# Nanobody recognition of a cupin domain-containing protein from Rhodocyclales

A glutamine in a glycine-flanked loop marked the site studied here on a cupin domain-containing protein from Rhodocyclales. The site also included a nearby aspartate and strands bearing both charged and aliphatic side chains. All structures and binding outcomes were computed with a model, and none was measured.

Target sequence: MIFRHNDMHVEHKTGIHDGQGEVSLRYLIERNTHPNLRLLTWMHVAPGASVGLHHHRLETEYYLLLKGAVRVNDNGSISDMHAGDLLQTASGQGHALENIGDETADLLVFVVTHAEHPLNTRSSV

Starting nanobody (VHH) sequence: QVQLVESGGGLVQPGRSLRLSCAASGYDLSDYSVAWYRQAPGKQRELVASIYVNGGTYYADSVKGRFTISRDNGKNTVYLQMNSLKPEDTAVYYCNVALGSYWGQGTQVTVSS

The two are predicted to dock like this:
Amino acid sequence: MIFRHNDMHVEHKTGIHDGQGEVSLRYLIERNTHPNLRLLTWMHVAPGASVGLHHHRLETEYYLLLKGAVRVNDNGSISDMHAGDLLQTASGQGHALENIGDETADLLVFVVTHAEHPLNTRSSV
Amino acid sequence: QVQLVESGGGLVQPGRSLRLSCAASGYDLSDYSVAWYRQAPGKQRELVASIYVNGGTYYADSVKGRFTISRDNGKNTVYLQMNSLKPEDTAVYYCNVALGSYWGQGTQVTVSS
Repeated sequence: MIFRHNDMHVEHKTGIHDGQGEVSLRYLIERNTHPNLRLLTWMHVAPGASVGLHHHRLETEYYLLLKGAVRVNDNGSISDMHAGDLLQTASGQGHALENIGDETADLLVFVVTHAEHPLNTRSSV
Repeated sequence: QVQLVESGGGLVQPGRSLRLSCAASGYDLSDYSVAWYRQAPGKQRELVASIYVNGGTYYADSVKGRFTISRDNGKNTVYLQMNSLKPEDTAVYYCNVALGSYWGQGTQVTVSS
């Protein structure tokens, strides 16, 4: 089955997780439709915008940087990511992300749940 | 150890101006985006203004044209110039670095006739 670009739901957010600026999320599949793949999004981060520090429980979140330059908080460590880099944030860890460039940053974001996951997070990014 | 300290709050009449300062220690603010948030009693905290690493800025619609965010990297300080203050601007104002979840203690701004 092909999921068409123009049929996907897009959310526009300002200040996600007490971050700054504009972030958009294109849901490549509907949220919480798969027991183990809870989230699969194409995230656009406007220049200077950020996703604030937050933590995951009974799930692992991945950020794959497709385009642009971002600075991340990787569970307390500050590092820069380049296109092709993957950030993994496991259960009990936190992360934050900031677009340090002058162009929109593009990320593939997905969340894999543990078998015991209660589906208690509705907008994890 | 990182600390953010807000100052410059106070009681002012409507139409007056205040300048808030956010000074950092143990941290170079020039490397990070800095935001001002505010929280009025009984309300959710709201984003007011941001200054980005690249020099870009953001303002909430409610303050656009009245508030100006700026930074002085030599003093490791970010400012919020608040002009034409209104009673609805009454809140505790916080500065924030989202990447590290660093918050100041807040400074009270009260606009009352």

Residues were numbered sequentially along each chain, without an antibody numbering scheme. The glutamine, target Gln20, hydrogen-bonded to binder Ser33 and Ser50, while target Asp18 formed a salt bridge with binder framework residue Arg45. Binder Leu99, in CDR3, rested against target Arg71, Val72, Asn73, Ile78, Ala96 and Leu97. Each candidate carried mutations in the nanobody and was compared with the template, the best design up to that point.

## CDR1 and CDR3 against the target strands

The first candidate had leucine in place of Asp31 and phenylalanine in place of Tyr32 in CDR1, with proline in place of Ala98 in CDR3. Its predicted affinity was higher, and it became the template. Leu31 kept the backbone hydrogen bond to target Arg71, while Phe32 and Pro98 turned glancing contacts into packing against target Ile78 and Gln20, respectively. Closer nonpolar contact and a stiffer CDR3 may both have helped, but the contributions could not be separated.

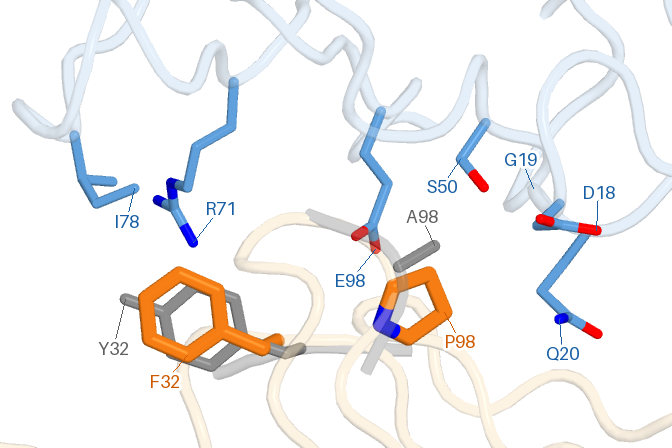
Proline in place of Ala98 and phenylalanine in place of Tyr32 near target Gln20 and Ile78, with old side chains gray, new ones orange and target residues blue. The close-ups each come from a single predicted structure, whose polar contacts are dashed; the text goes by what most predictions agree on, which may be fewer bonds.

Glutamate in place of Leu31, with arginine in place of both Ser33 and Val53 (CDR2), seemed to leave predicted affinity far lower. No reliable complex emerged. In the template, Ser33 bonded to target Glu98 and Val53 lay against target Ile100, close contacts that long, charged side chains might have disrupted.

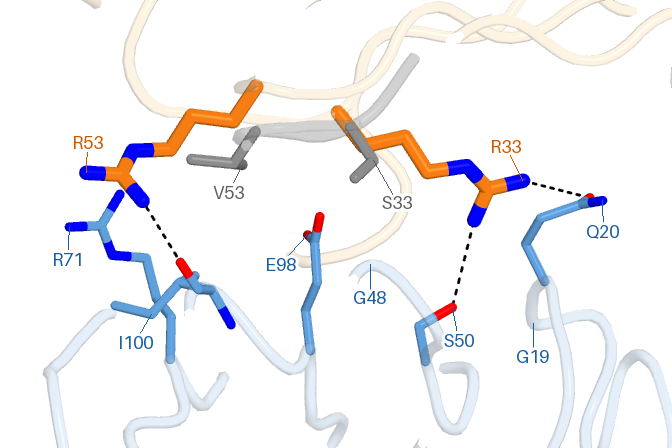
Arginine in place of Ser33 and Val53, near target Glu98 and Ile100.

A candidate with serine in place of Pro98 and valine in place of Leu99 was predicted to bind much less avidly than the template. Its position on the target was uncertain. Valine, shorter and branched nearer the backbone, may have failed to fill the space that Leu99 occupied on the target strands, although the proline was lost too.

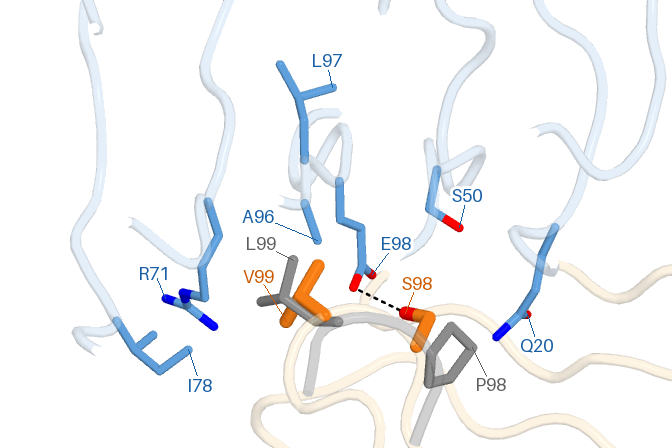
Valine in place of Leu99 and serine in place of Pro98, near target Gln20, Arg71 and Leu97.

## CDR2 and the neighboring loops

With histidine in place of Tyr52 in CDR2 and alanine in place of Gly100 in CDR3, modelled binding moved downward. His52 kept the contact with target Gly48, reached target Ile100 and bonded to the backbone of target Asn99, while Ala100 only grazed the surface. Binder Pro98 and Ser101 lost their packing on target Gln20 and Leu53, so the local gains may have come at the expense of CDR3.

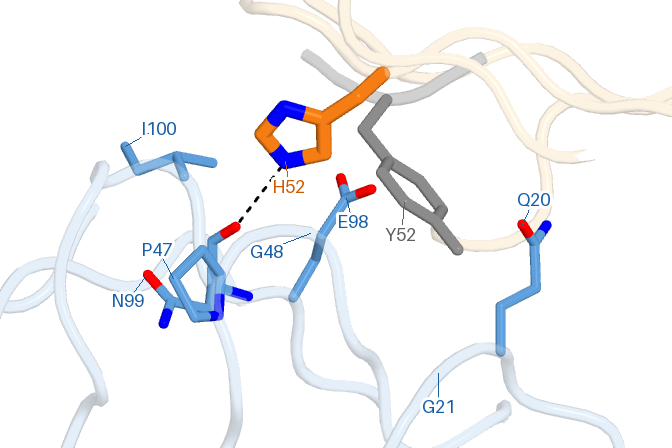
Histidine in place of Tyr52, near target Gly48, Asn99 and Ile100.

For glycine in place of Tyr52, leucine in place of Pro98 and serine in place of Gly100, predicted affinity was far lower. Leu98 still met target Gln20 and Ser100 added little, but Gly52 made no lasting contact. Binder Val53 and Asn54 also released target Ile100 and Gly101, suggesting that a side chain at position 52 helped to seat CDR2.

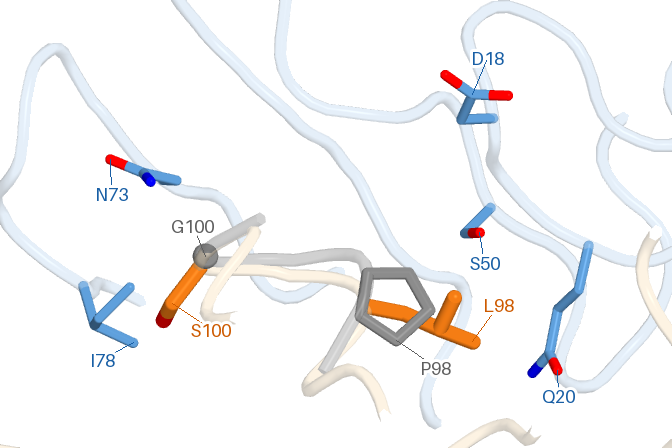
Leucine in place of Pro98 and serine in place of Gly100, near target Gln20, Asn73 and Ile78.

Tyrosine in place of Leu31 and glutamine in place of Tyr52 appeared to leave computed affinity where it was, and the template was retained. Tyr31 added packing on target Arg71, and Gln52 both contacted target Gly48 and bonded to its backbone. These gains perhaps offset contacts lost by binder Ser33, Pro98 and Ser101.

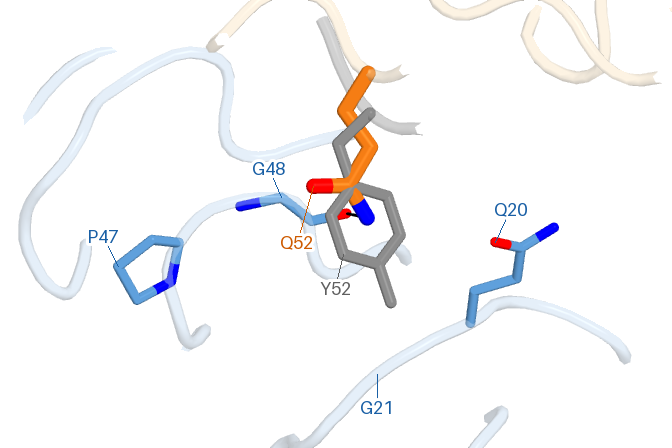
Glutamine in place of Tyr52, near target Gln20 and Gly48.

## Around the target's Gln20 loop

The candidate with phenylalanine in place of Leu31 and serine in place of Pro98 was expected to bind less avidly. Phe31 preserved the backbone bond to target Arg71. Ser98 exchanged packing on target Gln20 for a hydrogen bond to target Ser50, and binder Leu99 shifted off target Val72 and Asn73. Since an aromatic residue at position 31 had been tolerated, loss of the proline was the likelier cause.

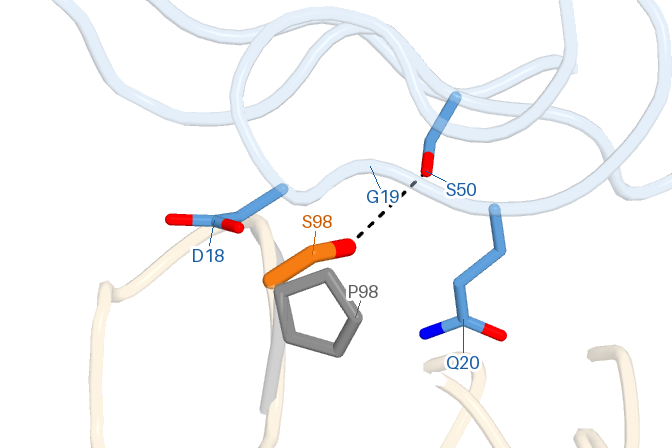
Serine in place of Pro98, near target Gln20 and Ser50.

Modelled binding fell steeply with arginine in place of Ser33, glycine in place of Ala35 and glutamine in place of Ser50. No dependable binding geometry was found. All three binder positions lay near target Gln20, where larger polar side chains may have lacked room to reproduce the serines' hydrogen bonds.

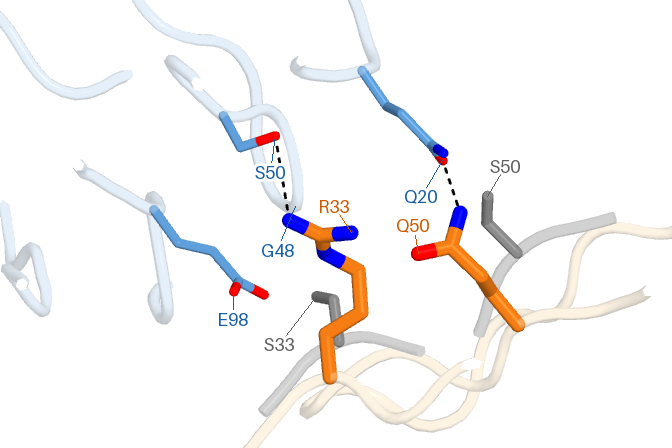
Arginine in place of Ser33 and glutamine in place of Ser50, near target Gln20 and Glu98.

Predicted affinity was far lower for arginine in place of Ser33 and Gly100, combined with glutamine in place of Asn96. The complex could not be placed with confidence. Asn96 and Gly100 had only skimmed the target, so the clearest contact put at risk was that between binder Ser33 and target Glu98.

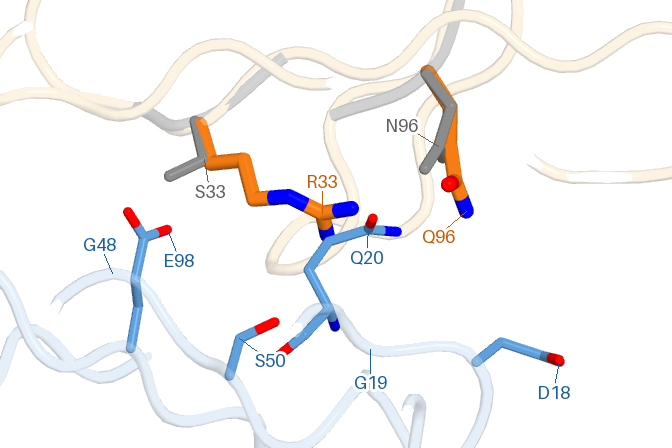
Arginine in place of Ser33 and glutamine in place of Asn96, laid onto the template's pose near target Gln20 and Glu98.

Tyrosine in place of Leu31, with phenylalanine in place of both Pro98 and Leu99, seemed to leave predicted affinity much lower. The model settled on no convincing arrangement. Tyr31 had been tolerated before, which pointed to CDR3, where two rigid rings may have fitted poorly between the target's Gln20 loop and its strands.

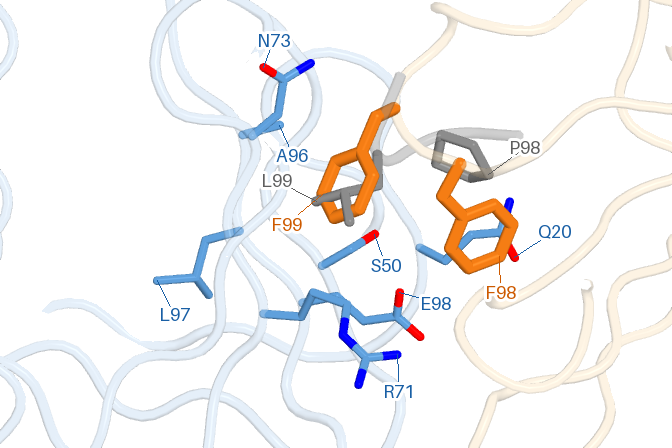
Phenylalanine in place of Pro98 and Leu99, near target Gln20, Arg71 and Leu97.

A candidate with glycine in place of Ser33 and leucine in place of Ser50 was expected to bind far less avidly, and its orientation was unresolved. The mutations removed the hydroxyl groups that had bonded to target Glu98 and Gln20, plausibly leaving these polar side chains without partners.

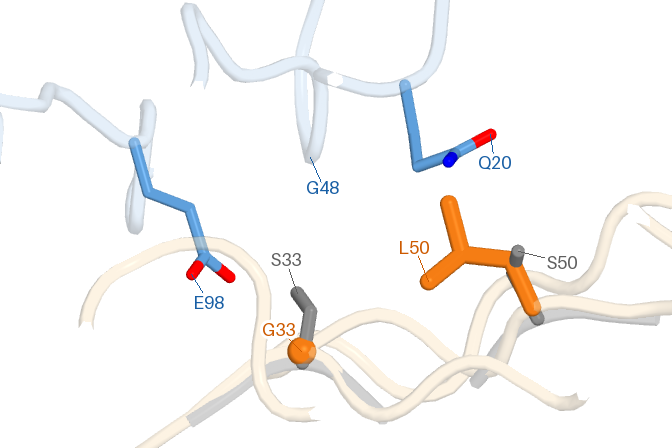
Glycine in place of Ser33 and leucine in place of Ser50, near target Gln20 and Glu98.

## CDR3 beside target Ile78 and Leu53

With leucine in place of Gly100 and glycine in place of Ser101, modelled binding moved upward, and this candidate became the template. Leu100 packed against target Ile78, a natural aliphatic partner, whereas Gly101 gave up most contact with target Leu53. Binder Pro98 gained a main-chain hydrogen bond with that leucine, and framework Trp103 regained contact with target Asp18. The flexible glycine may have let the loop settle while Leu100 buried more nonpolar surface.

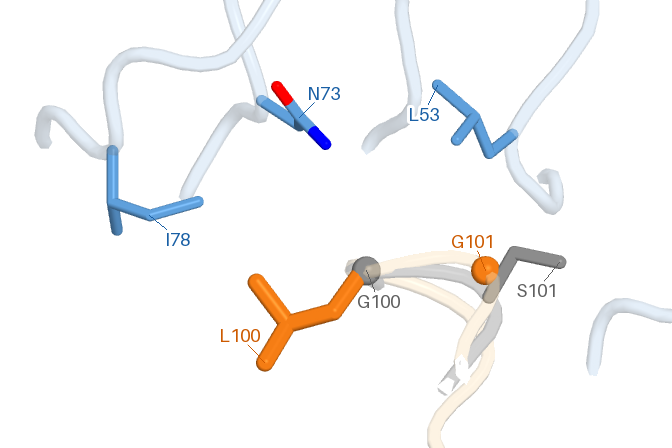
Leucine in place of Gly100 and glycine in place of Ser101, near target Leu53, Asn73 and Ile78.

For arginine in place of Ser33, proline in place of Asn96 and leucine in place of Gly101, predicted affinity was far below that of the new template. As with every Arg33 candidate, no trustworthy complex was obtained. Proline might also have distorted the strand leading into CDR3.

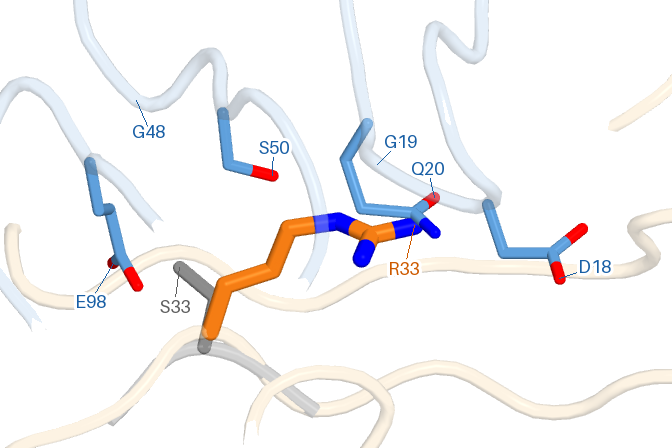
Arginine in place of Ser33, laid onto the template's pose near target Gln20 and Glu98.

Lysine in place of Phe32 and tyrosine in place of Leu100 appeared to lower computed affinity greatly. Tyr100 still reached target Ile78, but Lys32, a poor match for that nonpolar residue, held no stable contact. Binder Leu31 and Ser33 lost their backbone bonds to target Arg71 and Glu98, suggesting that CDR1 had been displaced.

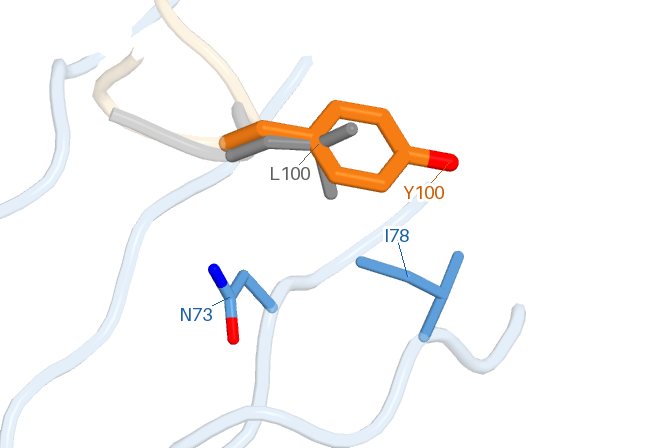
Tyrosine in place of Leu100, near target Asn73 and Ile78.

## Contacts across the three CDRs

The candidate with valine in place of Tyr52, tyrosine in place of Val53 and glutamate in place of Asn96 was predicted to bind much less avidly. Val52 kept target Gly48 but lost target Gln20, and Tyr53 added a bond to the backbone of target Ile100. Glu96 lay against target Asp18, where like charges may have repelled each other. CDR1 also lost contacts with target Arg71, Ile78 and Glu98.

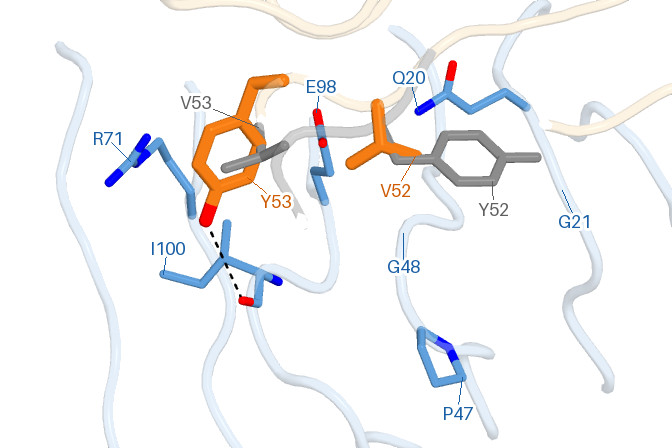
Valine in place of Tyr52 and tyrosine in place of Val53, near target Gly48 and Ile100.

Modelled binding declined with glycine in place of Pro98 and methionine in place of Leu100. Met100 maintained the packing on target Ile78, but Gly98 lost both the contact with target Gln20 and the main-chain bond with target Leu53. This suggested a role for the proline ring in holding CDR3 against the site.

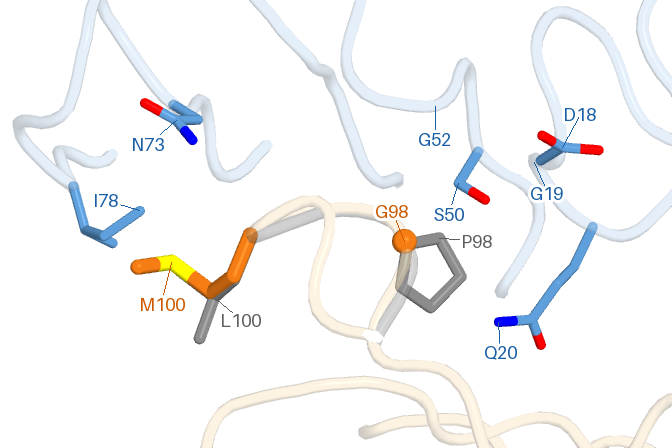
Glycine in place of Pro98 and methionine in place of Leu100, near target Gln20 and Ile78.

Predicted affinity was far lower with proline in place of Ser33, glycine in place of Tyr52 and phenylalanine in place of Leu99. No credible docking arrangement resulted. Each CDR had an interface residue altered, and proline offered neither a hydroxyl nor a backbone NH to target Glu98, so no single cause could be assigned.

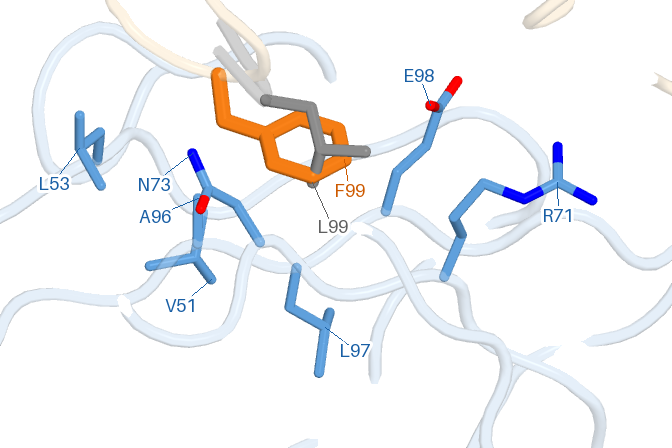
Phenylalanine in place of Leu99, near target Arg71, Asn73 and Leu97.

Lysine in place of Ser33, tyrosine in place of Asn54 and valine in place of Pro98 seemed to leave predicted affinity much lower. Lys33 bonded to target Gln20, Gly48 and Ser50 but lost the serine's side-chain bond to target Glu98. Tyr54 traded a hydrogen bond for packing around target Gly101, and Val98 lacked the bond with target Leu53. The salt bridge from binder Arg45 to target Asp18 also disappeared, and the new contacts apparently did not compensate.

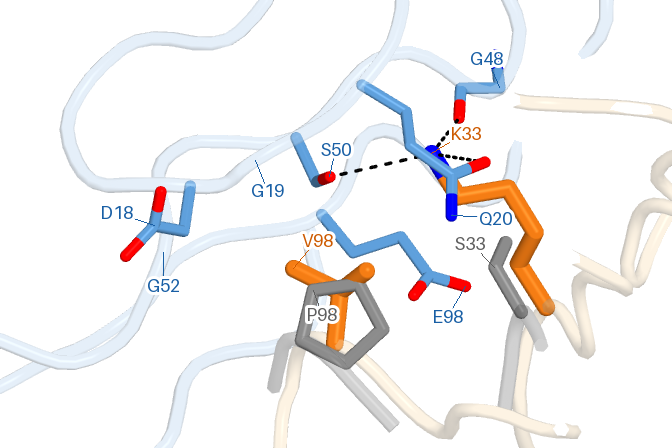
Lysine in place of Ser33 and valine in place of Pro98, near target Gln20, Gly48 and Ser50.

A candidate with methionine in place of Leu100 and alanine in place of Gly101 was expected to bind about as well as the template, which was retained. Met100 covered target Ile78, and Ala101 packed on target Leu53, perhaps balancing contacts lost by binder Pro98 and Trp103. This tolerance of methionine further implicated Gly98 in the earlier decline.

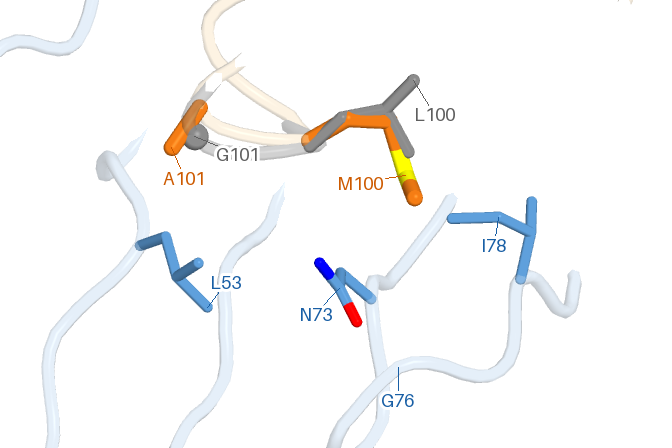
Methionine in place of Leu100 and alanine in place of Gly101, near target Leu53 and Ile78.

## The interface as a whole

The best design carried Leu31, Phe32, Pro98, Leu100 and Gly101. It was predicted to bind far better than the starting nanobody, with moderate confidence in the modelled interface.

Final sequence: QVQLVESGGGLVQPGRSLRLSCAASGYDLSLFSVAWYRQAPGKQRELVASIYVNGGTYYADSVKGRFTISRDNGKNTVYLQMNSLKPEDTAVYYCNVPLLGYWGQGTQVTVSS

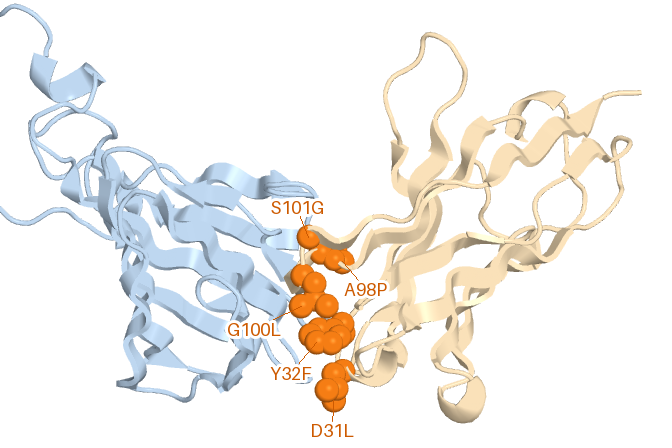
The final complex, with the target pale blue, the binder pale orange and side chains that differ from the start shown as orange spheres.

The predictions favored a nonpolar CDR3, with proline at binder position 98 against target Gln20, leucine at 99 on the strands around target Val72 and Leu97, and leucine or methionine at 100 sharing target Ile78 with binder Phe32. Glycine or alanine suited position 101. They also favored small hydrogen-bonding serines at binder positions 33 and 50, facing target Glu98 and Gln20, and retention of framework Arg45 opposite target Asp18. Binder position 31, which bonded through its backbone, accepted leucine or tyrosine, and position 52 accepted tyrosine or glutamine against target Gly48.

Although mutations were always tested in combination, the predictions argued against replacing binder Ser33, Pro98 or Leu99, enlarging binder Ser50, removing the side chain at position 52, or placing a charge at position 32 beside target Ile78.